# Substitutions in a minibinder against a bacterial DUF4417 domain-containing protein

Target: MNNSSTNQSNVSRSGLQDMWNAFMVEGAKFSVNDIPMCPTTTSKTPSKLISFDDAKAIHKREMQRGNRDYKVDGFVHFFIDDQKFDGKRSSIWLYPEKSLEMLKHFSGIIAPDFSTYADFPEPLKKWNYYRMCAFGYWAGMQGVPVISNCRWGTEETWSYCFDGNPSNSMLAIGVVASGIRYLENRPLFEQGLFKMVEQLHPHTIIVYGSANYACFDELKKQGIKVISYPSKTSLAFAERRANE

Starting binder: MPRSYRQLSPDARRYFRNLMSRQAPRSLIAMAYFSKDKDELRQVLRMAREAAEAGDLPRDDFREAAAVVLRLLS

In silico complex, binder last:
């Protein structure tokens, strides 16, 4: 018997029953804080980084051209405004399979970067860490190469914010929105960075944005490979300057 | 001491409002289960109530999530 009411009810109410998106974390290892491990599933460093919204624009254009089998050599990143991947129509959490179909056209991803503003309640920060790690783990299980995204807040987050990141591995971080370029905010970023290195012992750190700071020089002295990729803004400034 | 909803930064409040408008019952319930103790549960409930009073969280979604939070507090 085809029960379309049951099927439609499940789709329209999947949020409550599927608030965890439990299908994403089948087989995952969980920390004591209920954060799933999102491993880095590739040893290759990206040739370039492509924002999720630019990836969507590429996908739209290629589909309009009938190029259903297109491929792009680059890793998609989420160091962008959350509205571009956590909004009503853009949500990778509410529409993960649609998002994954697009992401499979790219060489890989850096795991999502849901916001953890310092003034959020701790449960919201934990929920966002769960979501980013769950999506990253799931994408890897679906065959997309993934670089684990490492993000920290103020010191109270350090008891859980590294739970989903692998040790002795390649990790990605975003610097553009970190506040590192402002002297009053730099110590918070640096303290968490050094705590991350102490706890996770990365061999390679992928940096979205500038790595031209003393803290990264210190990590390089310790033998850590630091590979930076220009932000979209820095590429736009460089392009404008070259045309003058 | 937990921050009130009105004391969130403009960016944090805008994010919270946008999340609540689209994912409220599931996100609030997930936050409740991620609360380490009853103080954090009360913070979740207080912030959700204040957001609903401000019109940033649909009242039906608040009531649904609040029922779960109140059960966990008992």
């Amino acid at each position: 018997m085809n029960n379309s009411s049951t099927n439609q009810s499940n789709v329209s109410r999947s949020g409550l029953q599927d608030m965890w998106n439990a299908f994403m974390v089948e087989g995952a290892k969980f920390s004591v804080n209920d954060i799933p491990m999102c491993p880095t599933t590739t040893s290759k460093t990206p040739s370039k980084l492509i924002s999720f919204d630019d990836a969507k624009a590429i996908h739209k254009r290629e589909m309009q051209r009938g190029n259903r089998d297109y491929k792009v050599d680059g890793f998609v990143h989420f160091f962008i405004d959350d509205q571009k991947f956590d909004g009503k129509r853009s949500s990778i959490w509410l529409y993960p399979e649609k998002s994954l179909e697009m992401l499979k056209h790219f060489s890989g991803i850096i795991a999502p970067d849901f916001s953890t503003y310092a003034d959020f309640p701790e449960p919201l920060k934990k929920w966002n860490y769960y979501r980013m790690c769950a999506f990253g783990y799931w994408a890897g299980m679906q065959g997309v190469p993934v670089i684990s995204n490492c993000r920290w807040g103020t010191e109270e987050t350090w008891s859980y914010c590294f739970d989903g990141n692998p040790s002795n591995s390649m990790l990605a971080i975003g610097v553009v929105a970190s506040g590192i370029r402002y002297l009053e905010n730099r110590p918070l970023f640096e303290q968490g960075l050094f705590k991350m290195v102490e706890q996770l012992h990365p061999h390679t750190i992928i940096v979205y944005g500038s790595a031209n700071y003393a803290c990264f020089d210190e990590l390089k002295k310790q033998g850590i490979k630091v590979i930076s990729y220009p932000s979209k803004t820095s590429l736009a400034f460089a392009e404008r300057r070259a045309n003058e | 001491m937990p921050r009130s909803y009105r004391q969130l930064s403009p960016d944090a409040r805008r994010y919270f409002r946008n999340l609540m408008s689209r994912q409220a019952p599931r996100s609030l319930i997930a936050m409740a289960y991620f609360s380490k103790d009853k103080d954090e549960l009360r913070q979740v409930l207080r912030m959700a109530r204040e957001a609903a009073e401000a019109g940033d969280l649909p009242r039906d979604d608040f009531r649904e999530a609040a029922a779960v939070v109140l059960r966990l507090l008992s």

Every structure here was predicted and every binding outcome inferred from those predictions; nothing was measured.

## R26->I + A30->M

In the binder's second helix, R26 hydrogen-bonded to target N21 and the D18 backbone, while A30 lay against target W127. Predicted binding was lower. I26 touched only target M19, and M30 spread across target M19, W20 and W127. Lost polar bonds or crowding by methionine could have been responsible.

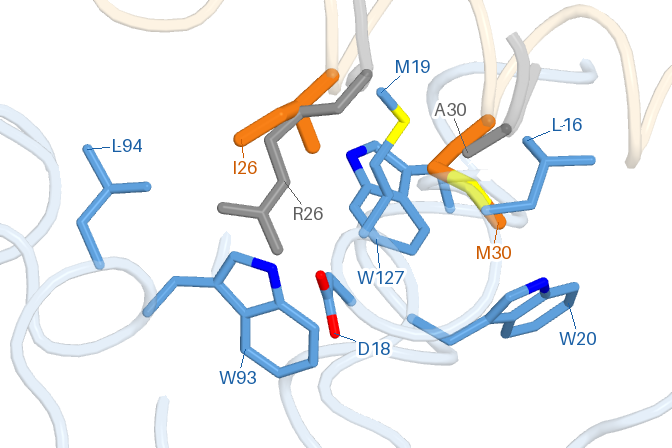
R26->I + A30->M near target D18, M19, W20 and W127, with old side chains gray, new ones orange and target residues blue. In every panel, a dashed line is a polar contact in that particular model; the text follows the consensus of the predictions, so the two can differ.

## A12->S + S21->A

In the first helix, A12 touched target Y117 and F120, and S21 made no lasting contact. The substitutions improved predicted binding, making this mutant the current lead. S12 kept F120 and hydrogen-bonded to target D119, while A21 stayed free. A small hydroxyl beside a carboxylate probably helped, though neither substitution was tested alone.

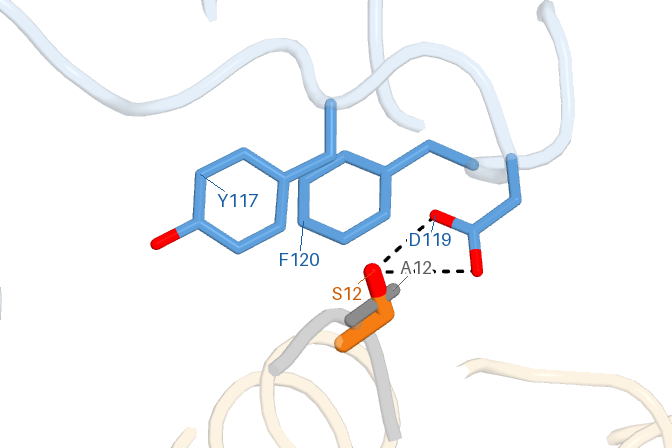
A12->S beside target Y117, D119 and F120.

## D11->S + S35->P

Binder D11 grazed target Y117, and S35, in the loop after the second helix, grazed target P123. The modelled complex was far weaker, with no reliable placement of the binder. Such marginal contacts did not explain this, although proline may have distorted the backbone next to binder F34.

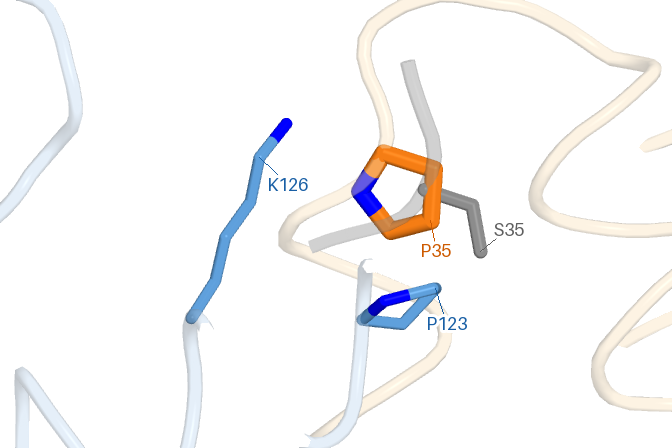
S35->P near target P123 and K126.

## S12->K + E40->Y

Binder S12 bonded to target D119, and E40, in the third helix, rested on target P123. Predictions suggested much poorer binding and gave no dependable complex. Either larger side chain may have been too bulky for its site.

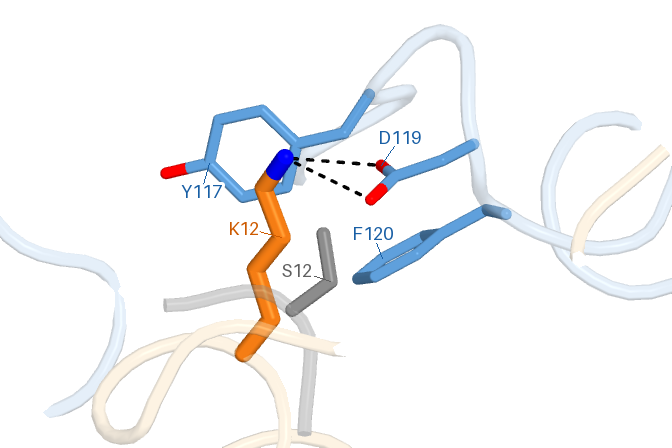
S12->K near target Y117, D119 and F120.

## Q7->K + M31->F

Q7, in the binder's opening loop, had no persistent partner, while M31, in the second helix, lay against target P123 and L124. Binding was predicted to be much looser. K7 brushed target D119 and F31 additionally reached target W127, but binder Q43 lost target P121. The rigid ring may have fitted less well than flexible methionine.

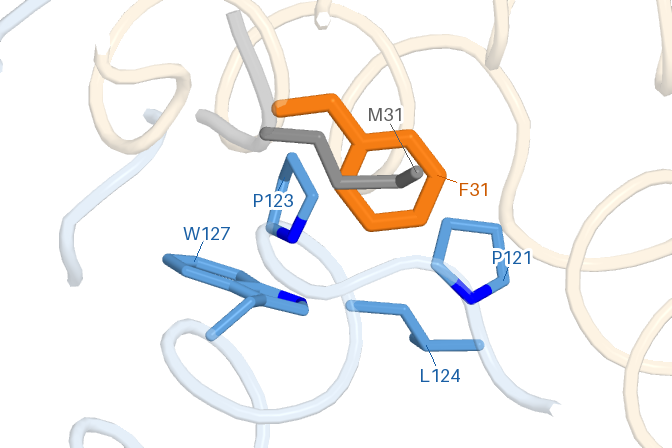
M31->F among target P121, P123, L124 and W127.

## Q7->N + L19->F

Binder Q7 was free, and L19, in the first helix, lightly touched target D86, L124 and R131. Computed binding fell. N7 remained free and F19 pressed against D86. Binder Y15 lost its bond to D86, and binder N18 and Q23 lost target Q83 and L94, respectively, suggesting that the ring disturbed its neighbors.

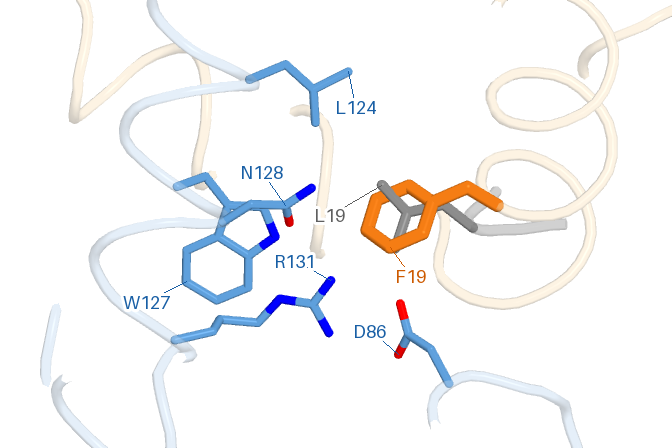
L19->F near target D86, L124 and R131.

## M31->R + Q43->R

Binder M31 covered target P123 and L124, and Q43, in the third helix, touched target P121. The pair severely impaired predicted binding, leaving the binder's position uncertain. Placing positive charges against this nonpolar patch was a plausible cause.

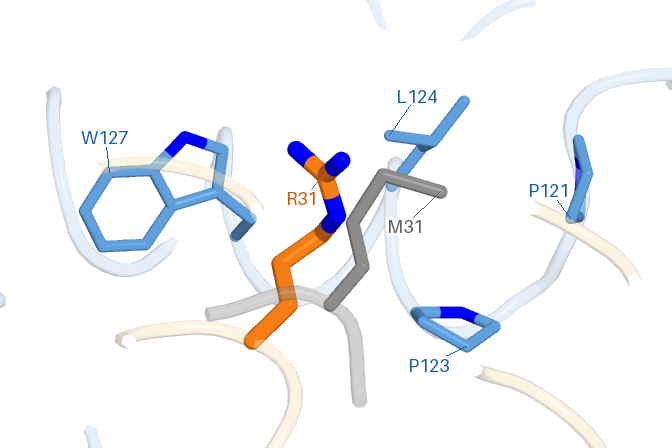
M31->R near target P121, P123, L124 and W127.

## R3->N + S12->K

R3, in the opening loop, had no regular contact in the current lead, and S12 engaged target D119 and F120. The predicted complex was far weaker. The binder shifted: N3 bonded to target A118 and N185, K12 formed a salt bridge with target D81, and binder L8 and S9 left D119. Both mutants carrying K12 fared badly, suggesting that lysine did not fit serine's niche.

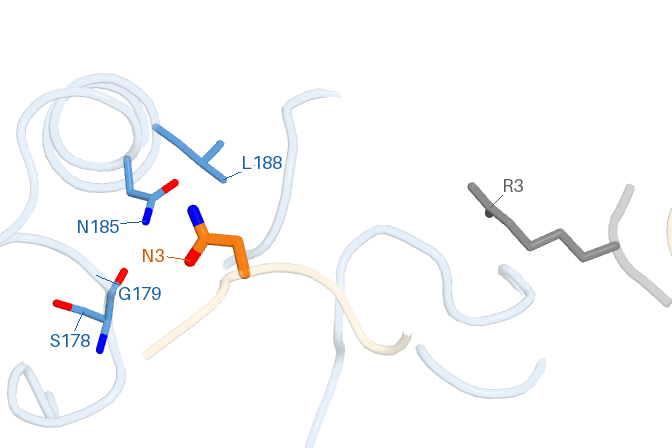
R3->N near target N185 and L188, with the old binder laid onto the new pose.

## R14->T + L19->M

In the first helix, R14 had no stable partner and L19 skimmed target D86, L124 and R131. The model indicated poorer binding. T14 stayed free, while binder M19 met target D82, Q83 and D86. Binder N18 again lost Q83. Like phenylalanine, methionine may have intruded on a polar patch that leucine largely avoided.

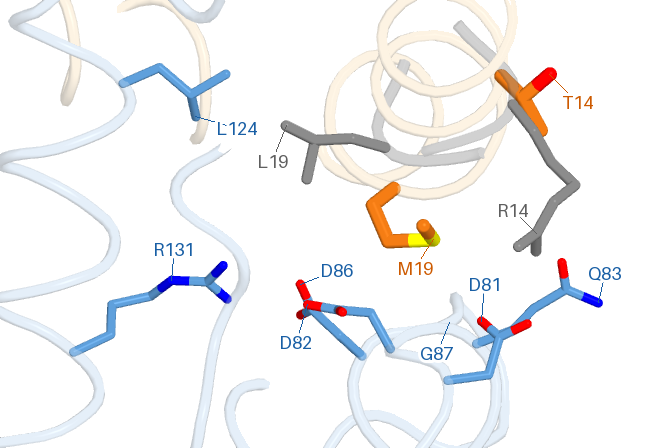
L19->M + R14->T near target D82, Q83 and D86.

## Y15->V + F34->A

Y15, in the first helix, contacted target D82, S115 and F120 and hydrogen-bonded to D86, N128 and R131. F34, in the second, nestled among target W20, D34, I35, P123, K126, W127 and Y130. Much looser binding was predicted. V15 made no hydrogen bonds, and A34 retained only P123 and K126. Removing both rings probably left these sites underfilled.

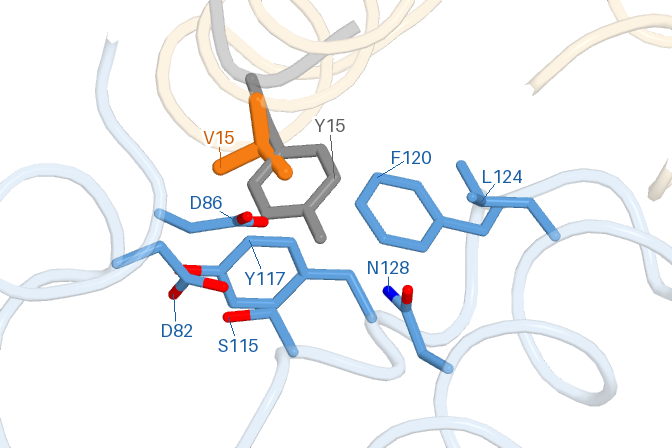
Y15->V near target D82, D86, F120 and N128.

## L8->Y + R22->A

L8, in the opening loop, touched target D119, and R22, in the first helix, sat close to the like-charged target K88. Predicted binding was higher, and this mutant became the current lead, retaining S12 and A21.

Y8 reached target P121 as well as D119, and A22 lay against target G87 and K88. Binder F16 gained target F120 and P121, and binder E40 formed a salt bridge with target K126. Broader packing and relief of repulsion may both have contributed, even though binder Y15 lost its bonds to target D86 and R131.

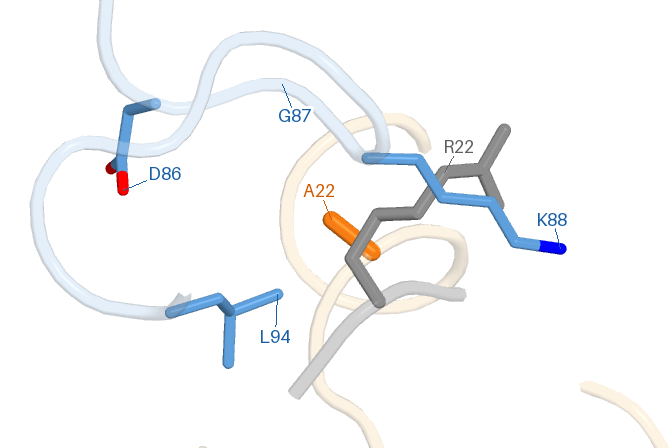
R22->A beside target G87 and K88.

## S12->V + Y15->I

Binder S12 bonded to target D119, while Y15 bonded to target N128 and touched D82, S115, F120 and L124. The substitutions sharply reduced computed binding. V12 and I15 both still touched F120, but neither hydrogen bond survived, and binder F16 lost target F120 and P121. Branched nonpolar side chains apparently could not replace the hydroxyls and ring.

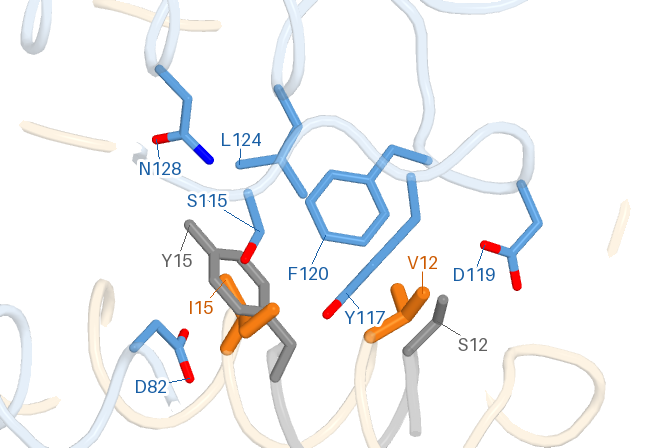
Y15->I + S12->V near target D119, F120 and N128.

## A21->Q + Q23->A

In the first helix, A21 grazed target K88, while Q23 hydrogen-bonded to target D86 and touched L94. The modelled complex was weaker. Q21 still only grazed K88, and A23 merely brushed target L16 and M19. Losing the amide at 23 was the likelier cause, although binder Y15 regained its bond to D86.

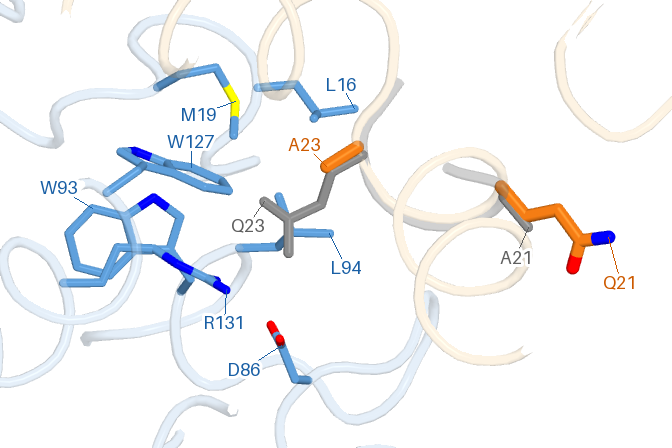
Q23->A + A21->Q near target L16, M19, D86 and L94.

## R26->A + F34->M

By now binder R26 touched only target M19, while F34 still occupied the pocket around target W20 and W127. Predictions suggested essentially unchanged binding, and the current lead was kept. A26 brushed M19, and M34 preserved the pocket contacts except target D34, though binder E40 lost its salt bridge. Methionine seemed large and nonpolar enough to stand in for the ring.

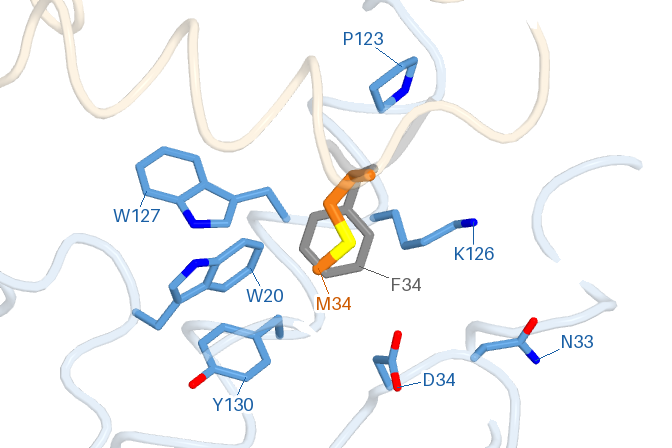
F34->M among target W20, P123, K126, W127 and Y130.

## R3->D + S9->A

In the opening loop, R3 now touched target D119, and S9 bonded to it through both backbone and side chain. Looser binding was predicted. Neither D3 nor A9 held a contact, and binder Q43 and M47 lost target P121. Removing a hydroxyl and adding negative charge probably both worked against engaging D119.

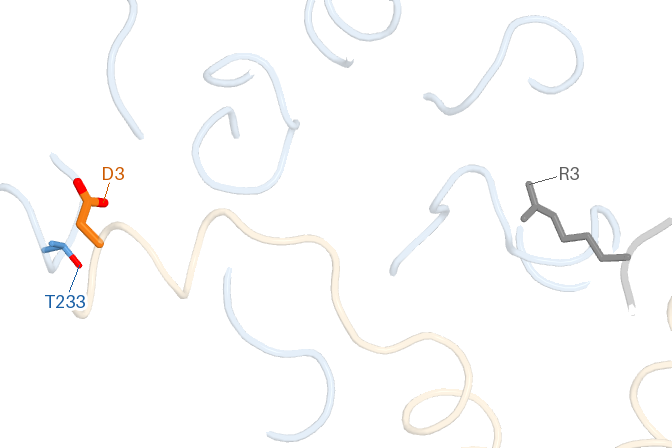
R3->D near target T233, with the old binder laid onto the new pose.

## M31->F + F34->Q

Binder M31 lay on target P123 and L124, beside F34 in its largely aromatic pocket. Predicted binding was far lower, and no trustworthy complex emerged. F31 had already appeared in a poor mutant, and polar glutamine probably suited the pocket less than methionine had.

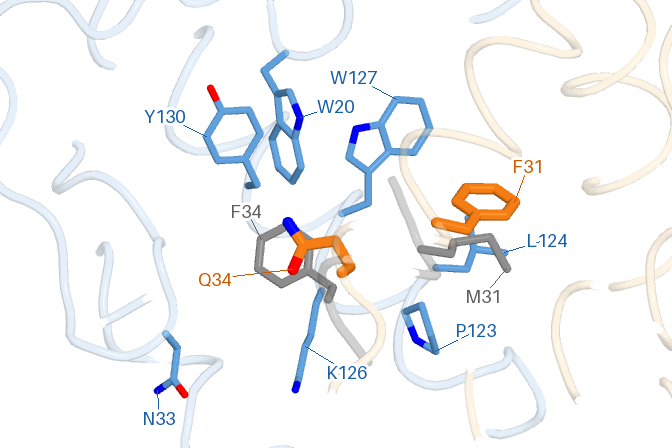
F34->Q + M31->F near target W20, P123, L124 and W127.

## The final design

The best design carried L8->Y + A12->S + S21->A + R22->A. Its interface was confidently modelled, and it was predicted to bind far better than the starting binder.

Final binder: MPRSYRQYSPDSRRYFRNLMAAQAPRSLIAMAYFSKDKDELRQVLRMAREAAEAGDLPRDDFREAAAVVLRLLS

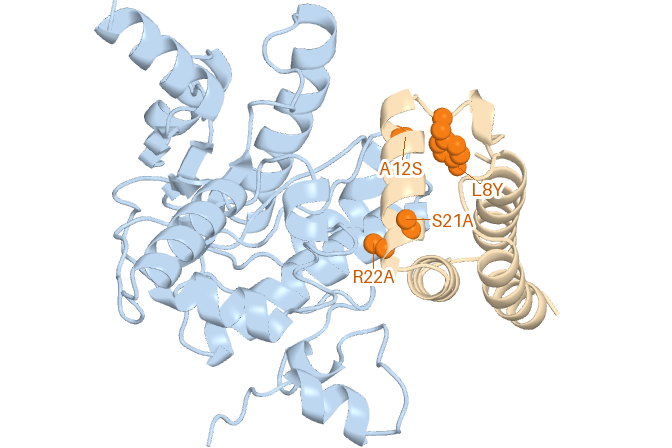
The final complex, with the target pale blue, the binder pale orange and side chains that differ from the start as orange spheres.

## What the predictions favor

Substitutions came in pairs, so preferences at single positions remain inferences. The predictions favor small hydroxyl side chains at binder positions 9 and 12 for target D119, tyrosine at 15 reaching target N128, and glutamine at 23 for target D86. They also favor nonpolar cover of target F120, P121, P123 and L124 by binder Y8, F16 and M31. Position 34 appears to need a large hydrophobic residue, phenylalanine or methionine, against target W20, W127 and Y130. Leucine suits position 19, and alanine suits 22, beside target K88.

The predictions argue against lysine or valine at 12, branched aliphatic residues at 15, phenylalanine or methionine at 19, and phenylalanine or arginine at 31. Small or polar residues at 34, proline at 35, negative charge near target D119 and positive charge beside target K88 also look best avoided.